Q: What surface of the target does this nanobody cover?

A: It covers a mostly helical face and a neighbouring loop of YhbY, a bacterial RNA-binding protein involved in ribosome assembly.

Q: These are the starting sequences, numbered sequentially along each chain rather than by an antibody scheme.

Target: MTLSPQQKRELKKLAHHLKPVVMVGQHGLRESVQDEIGIALDSHELIKVKLAGADKADREQLSEAIASRQNADLVQIIGRVAIFYRPNPDKKKNRIVV

Nanobody: EVQLVESGGGLVQPGGSLRLSCAASGFAVSDYIIGWFRQAPGQEREFVALIIEKFDLIDYSDSAKGRFTISRDNAKNTVYLQMNSLKPEDTGVYFCAAGQGFKGYFRPESLDYWGQGTQVTVSS

How do they meet, and what are the comparisons based on?

A: The binder's CDR2 lies between the target's loop around L29 and its helix running through D58 to R69, while CDR3 meets that helix around S68. All structures and effects are computed by a predictive model, not measured. Each variant is built from and compared with the current lead, initially this starting design.

Q: What does F55→K do?

A: F55 in CDR2 rests against the target's L29, D58, Q61 and L62, and its backbone hydrogen-bonds to that of L29. Lysine is predicted to be severely damaging, leaving no reliable binding pose. A flexible, charged side chain probably cannot replace a ring lying against two leucines.

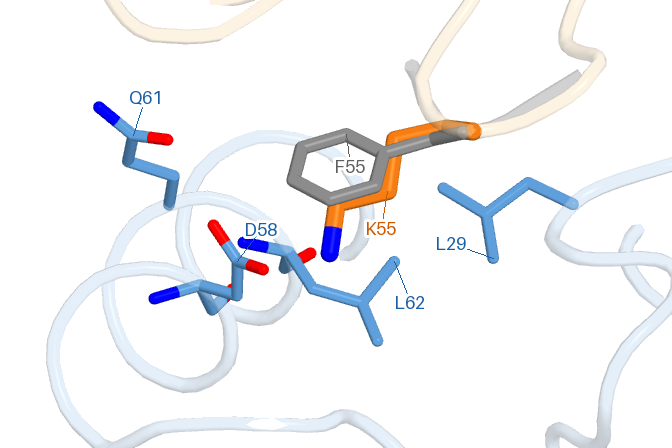
F55→K is overlaid on the earlier pose near target L29, D58, Q61 and L62, with the old side chain gray, the new orange and the target blue. Each close-up shows one of several predicted models, with close polar atoms joined by dashes; the text follows the consensus of the predictions, so the two can differ.

Q: What about K54→T + D56→W + F102→H?

A: K54 forms a salt bridge with target D58 and a hydrogen bond with Q61, and D56 touches target H27. F102, in CDR3, leans on target Q61 and makes a backbone hydrogen bond to S68. The combination is predicted to be very damaging, and no dependable complex emerges. Losing the charge pair may contribute, but the three effects cannot be separated.

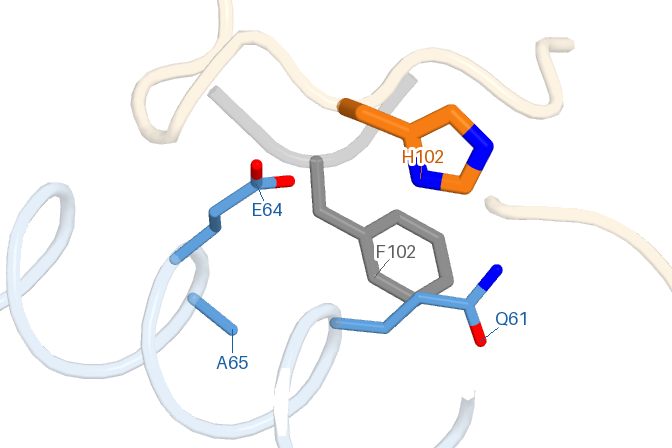
F102→H is overlaid on the earlier pose beside target Q61, E64 and A65.

Q: And F102→Y alone?

A: This adds a hydroxyl to the ring touching target Q61. It is predicted to be advantageous, and the variant becomes the current lead. Tyrosine keeps that contact and the backbone bond to target S68. Its polar tip may suit this polar surface, though its contacts do not explain the gain.

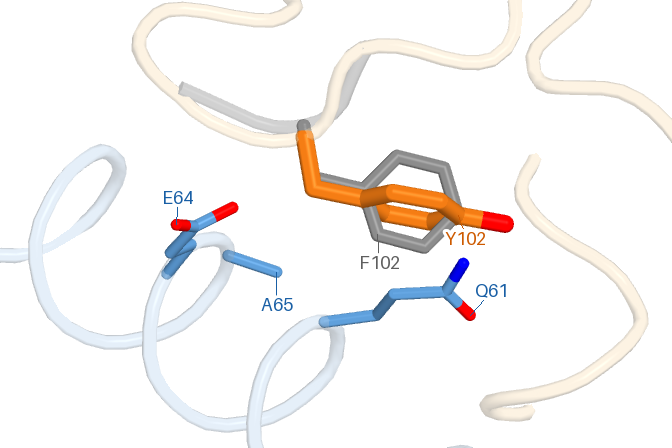
F102→Y appears beside target Q61, E64 and A65.

Q: How does K54→L + F55→Y + Y105→F fare?

A: K54 engages target D58 and Q61, F55 sits against target L29 and L62, and Y105 covers target A65, S68 and R69. The prediction is that this is highly damaging, with no trustworthy pose. Removing a charge, adding a hydroxyl among leucines or deleting one in CDR3 could each be responsible.

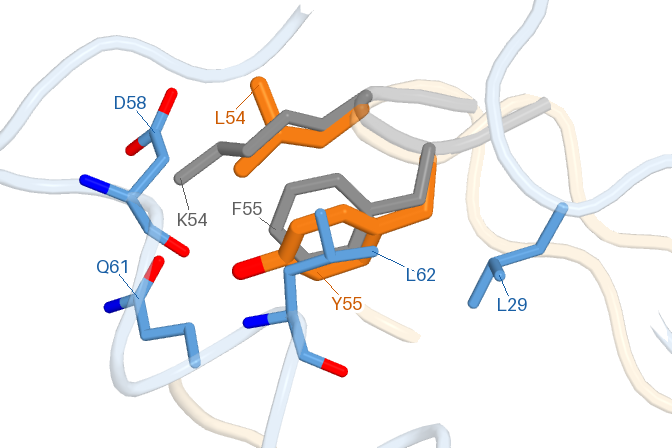
K54→L + F55→Y is overlaid on the earlier pose near target L29, D58, Q61 and L62.

Q: What happens with D56→N?

A: D56 lies against H27 in the target's loop. Asparagine is predicted to be advantageous and joins Y102 in the current lead. It hydrogen-bonds to the backbone of H27, plausibly because its amide can donate a hydrogen bond, which a charged aspartate cannot.

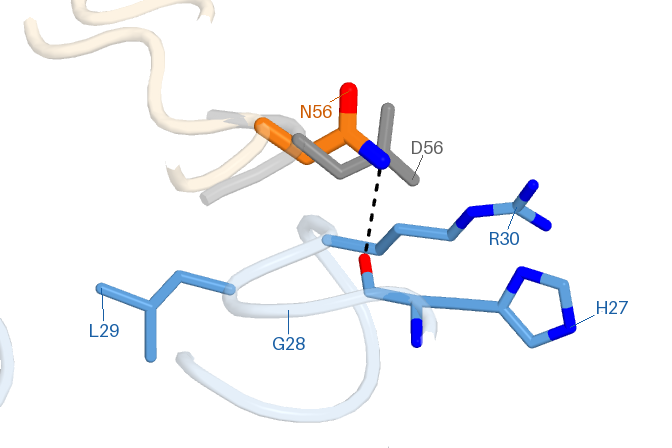
D56→N faces target H27, G28, L29 and R30.

Q: What about F55→M?

A: This replaces the ring nestled among target L29, D58, Q61 and L62, and is predicted to be severely damaging. Methionine retains only Q61 and L62, losing the backbone bond to L29. The binder's N56 switches to the backbone of target Q26, and its Y102 and Y105 lose their hold on target S68. Hydrophobicity alone seems insufficient, and the ring's shape may position the whole binder.

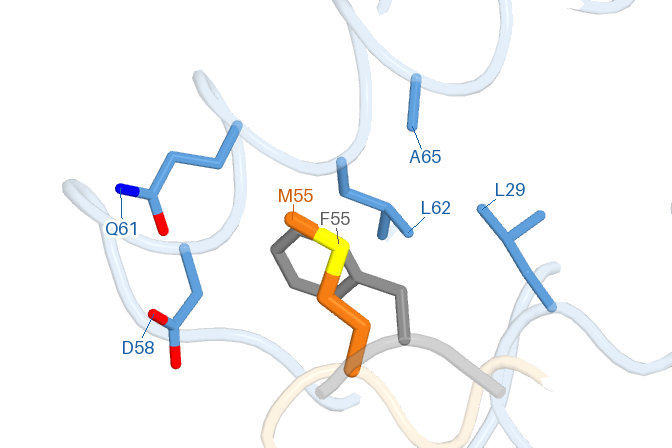
F55→M is shown with target L29, D58, Q61, L62 and A65.

Q: And G104→M?

A: G104 in CDR3 bonds to target S68 through its backbone. Methionine is predicted to be tolerated, with no real change, and is not carried forward. The bond persists, presumably because it needs no particular side chain. Elsewhere, Y102 gains contact with target E64 while F55 loses target D58.

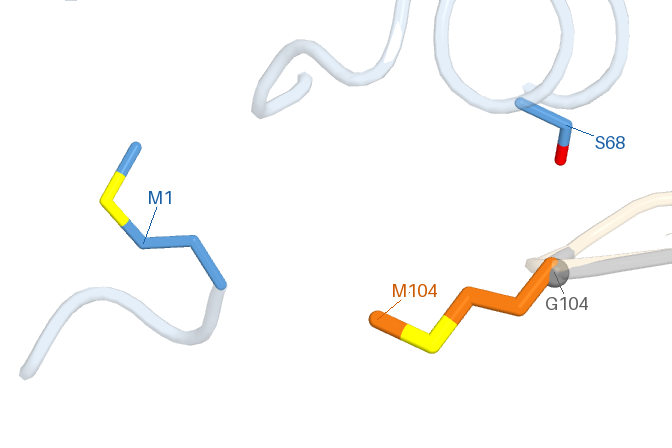
G104→M appears near target M1 and S68.

Q: What comes of N56→D + G104→K + P108→V?

A: N56 bonds to the backbone of target H27, G104 bonds to target S68, and P108 has no consistent contact. The set is predicted to be tolerated without benefit, so the current lead stands. D56 only grazes the target's loop, K104 preserves the backbone bond, and Y102 reaches target E64. Since asparagine is favored over aspartate when compared alone, the other mutations may offset its loss.

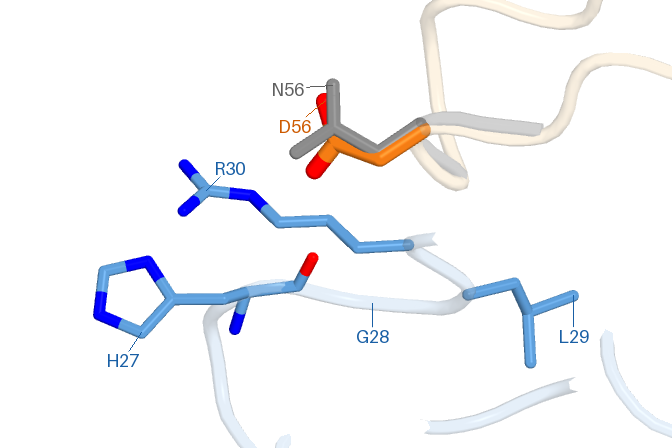
N56→D faces target H27, G28, L29 and R30.

Q: How does L57→W compare?

A: L57 in CDR2 touches target L29. Tryptophan is predicted to be very damaging. It reaches target Q34, L62, A65 and I66, but F55 stops resting on target L29, and Y102 and Y105 lose contacts with target S68. The bulky ring probably makes its own contacts by displacing more useful ones.

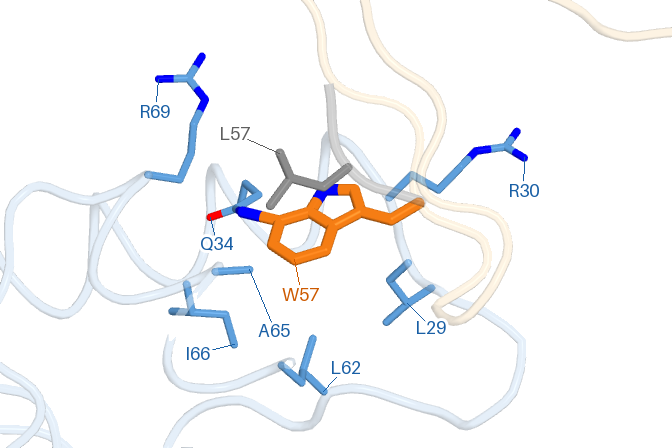
L57→W is shown with target residues including L29, Q34, L62, A65 and I66.

Q: What about A28→T + G104→K + F106→R?

A: A28 in CDR1 has no stable contact, while G104 bonds to target S68 and F106 rests on it. Together the mutations are predicted to be advantageous, and all three enter the current lead. T28 remains unengaged, K104 keeps the backbone bond, and R106 lies near target R69, a normally unfavorable pairing of like charges. Y102 gains target E64 and A65 as Y105 gives up A65. CDR3 may settle better on the helix, but no single mutation can take the credit.

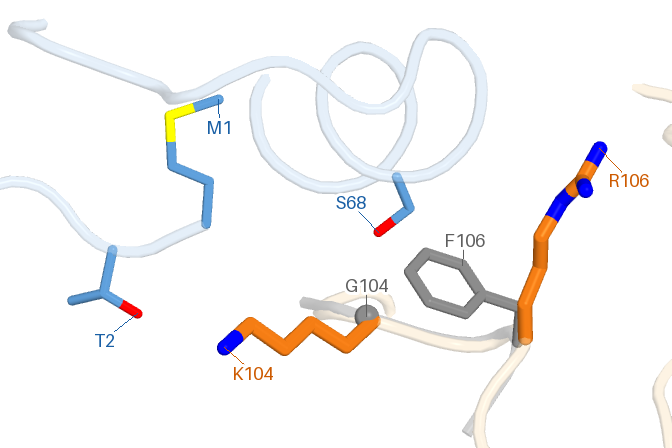
G104→K + F106→R appears near target M1, T2 and S68.

Q: And F55→I + Y102→L + K103→A?

A: F55 occupies the patch around target L29 and L62, Y102 spans target Q61, E64 and A65, and K103 touches target E64. This variant is predicted to be severely damaging and cannot be placed reliably. Replacing two flat rings with branched side chains probably spoils the fit, though shortening K103 may also matter.

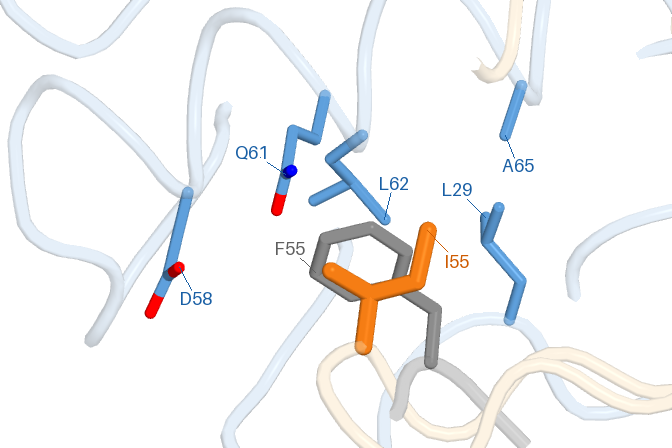
F55→I is overlaid on the earlier pose near target L29, D58, Q61, L62 and A65.

Q: What does N56→L + L57→V + K104→H do?

A: N56 bonds to target H27, L57 now touches target L29 and R69, and K104 bonds to target S68. The predicted effect is strongly damaging. L56 merely brushes the loop and V57 retains only target L29, while H104 keeps the backbone bond. That points toward the lost hydrogen bond and shorter reach in CDR2, without isolating either.

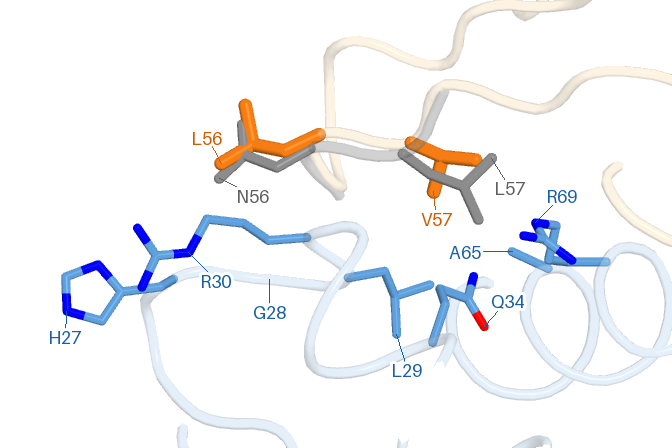
N56→L + L57→V is shown with target residues including H27, L29 and R69.

Q: How about N56→D + L57→Y + G101→N?

A: N56 again starts at the backbone of target H27, and L57 at target L29 and R69. G101 has no lasting contact. The combination is predicted to be highly damaging, even though D56 forms a salt bridge with target R30 and Y57 adds target Q34. These contacts do not explain the drop. A ring at 57 may fit poorly, or replacing glycine may strain CDR3.

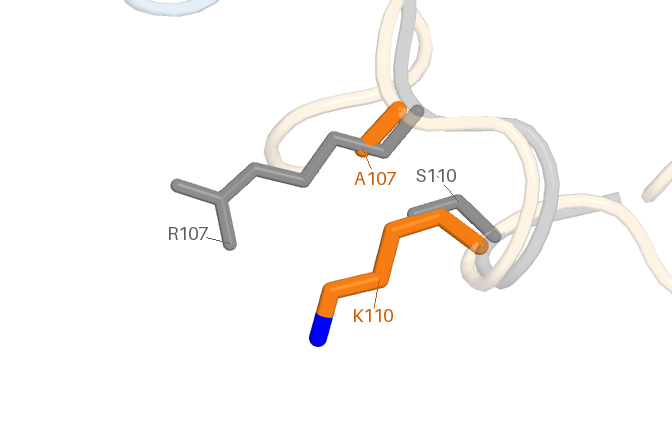
Q: What happens with Q100→N + R107→A + S110→K?

A: None of these CDR3 residues consistently touches the target. Their replacement is predicted to be tolerated, with essentially no effect, and the current lead is unchanged. The new side chains also stay unengaged, which probably explains the indifference.

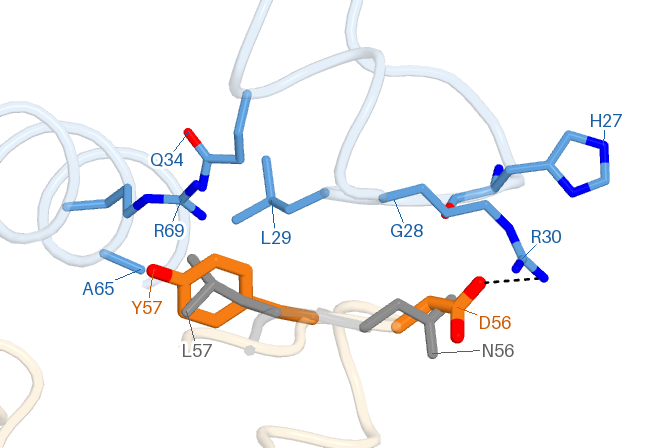
Q: And G101→S + R106→G + D112→S?

A: Of these, only R106 is consistently near the target, beside its R69. The set is predicted to be damaging, despite removing that like-charge pairing. None of the replacements makes a stable contact. Y105 regains target A65, but L57 loses target R69 and the binder's framework K65 loses a salt bridge with target E31. A change in CDR3's shape or flexibility may shift the binder.

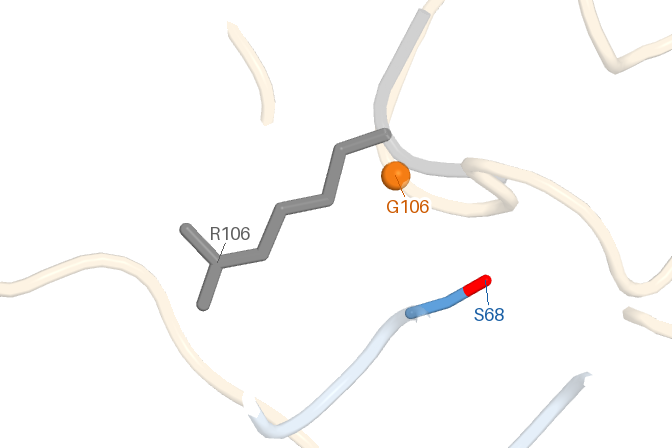
R106→G appears near target S68.

Q: What does Y105→F do alone?

A: Y105 lies against target S68 and R69. Deleting its hydroxyl is predicted to be severely damaging. F105 has no settled contact, and although Y102 gains some, K54 loses its bond to target Q61, F55 its packing against target L29, and L57 its contact with target R69. The hydroxyl may help hold the overall arrangement, though no hydrogen bond from it to the target is evident.

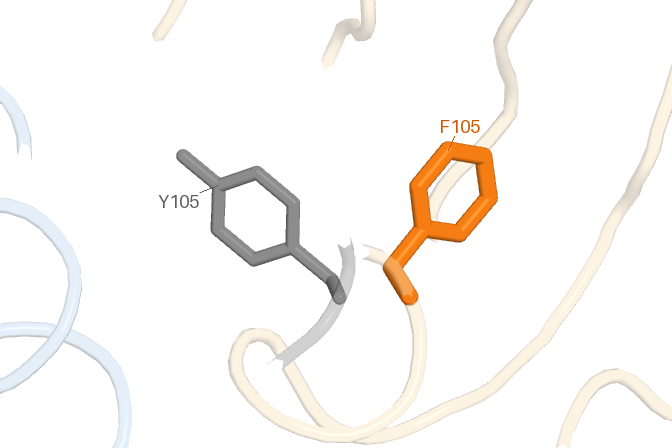
Y105→F is shown with the old binder overlaid on the new pose and no target residue close enough to draw.

Q: What about D59→N?

A: D59 in CDR2 touches target R69 and forms a salt bridge with it. Asparagine is predicted to be damaging. It keeps the contact but loses the charge pair, suggesting that the negative charge matters here. The same swap helps at binder position 56, where the partner is backbone rather than an arginine.

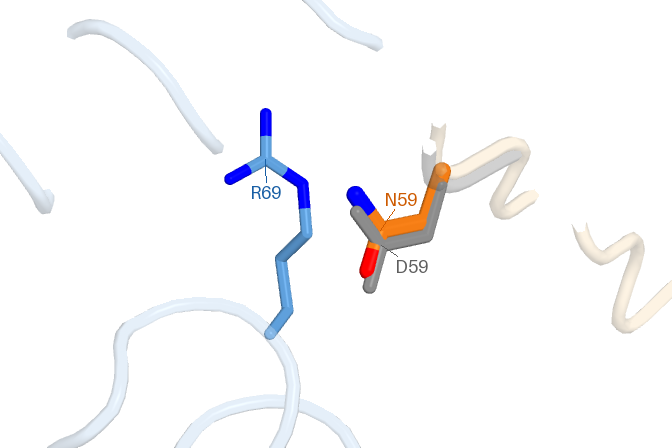
D59→N faces target R69.

Q: And S110→R?

A: S110 has no regular partner on the target. Arginine is predicted to be tolerated, making little difference, and is not kept. L57 picks up target A65, but R110 stays unengaged, probably lying outside the interface.

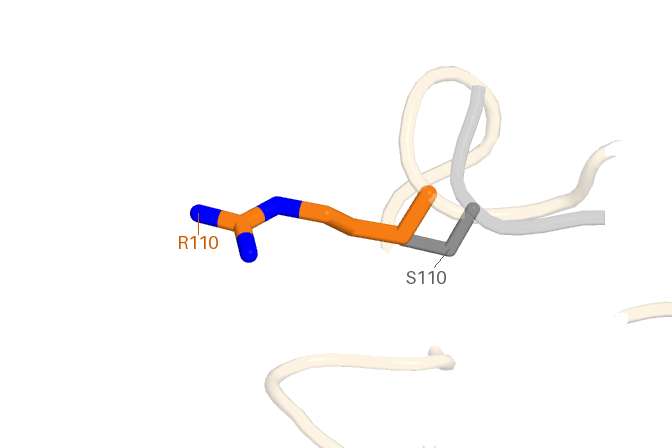
S110→R is shown with no target residue close enough to draw.

Q: Which design ranks best overall?

A: It is the current lead, carrying A28→T + D56→N + F102→Y + G104→K + F106→R. It is predicted to be far better than the start, with a confidently modelled interface.

Its sequence is: EVQLVESGGGLVQPGGSLRLSCAASGFTVSDYIIGWFRQAPGQEREFVALIIEKFNLIDYSDSAKGRFTISRDNAKNTVYLQMNSLKPEDTGVYFCAAGQGYKKYRRPESLDYWGQGTQVTVSS

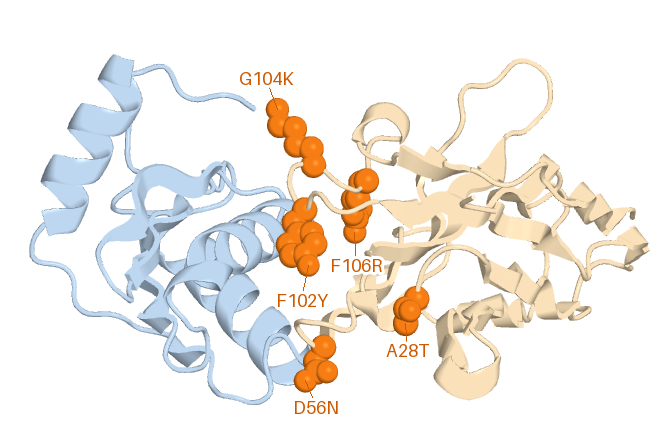
The final complex shows the target in pale blue and the binder in pale orange, with side chains that differ from the start as orange spheres.

Q: What does this target want from a binder?

A: In CDR2, the predictions favor phenylalanine at 55 against target L29 and L62, leucine at 57, asparagine at 56 for the backbone of target H27, and a negative charge at 59 for target R69. K54 pairs with target D58, though its contribution is never isolated. In CDR3, they favor tyrosines at 102 and 105 along the helix, with backbone bonds from 102 and 104 to target S68. Position 104 accepts varied side chains, and 100, 107 and 110 appear permissive.

The predictions argue against replacing the ring at 55, putting a bulky aromatic at 57, neutralizing 59 or removing the hydroxyl at 105. They favor keeping both loops seated together over adding contacts that disturb either one.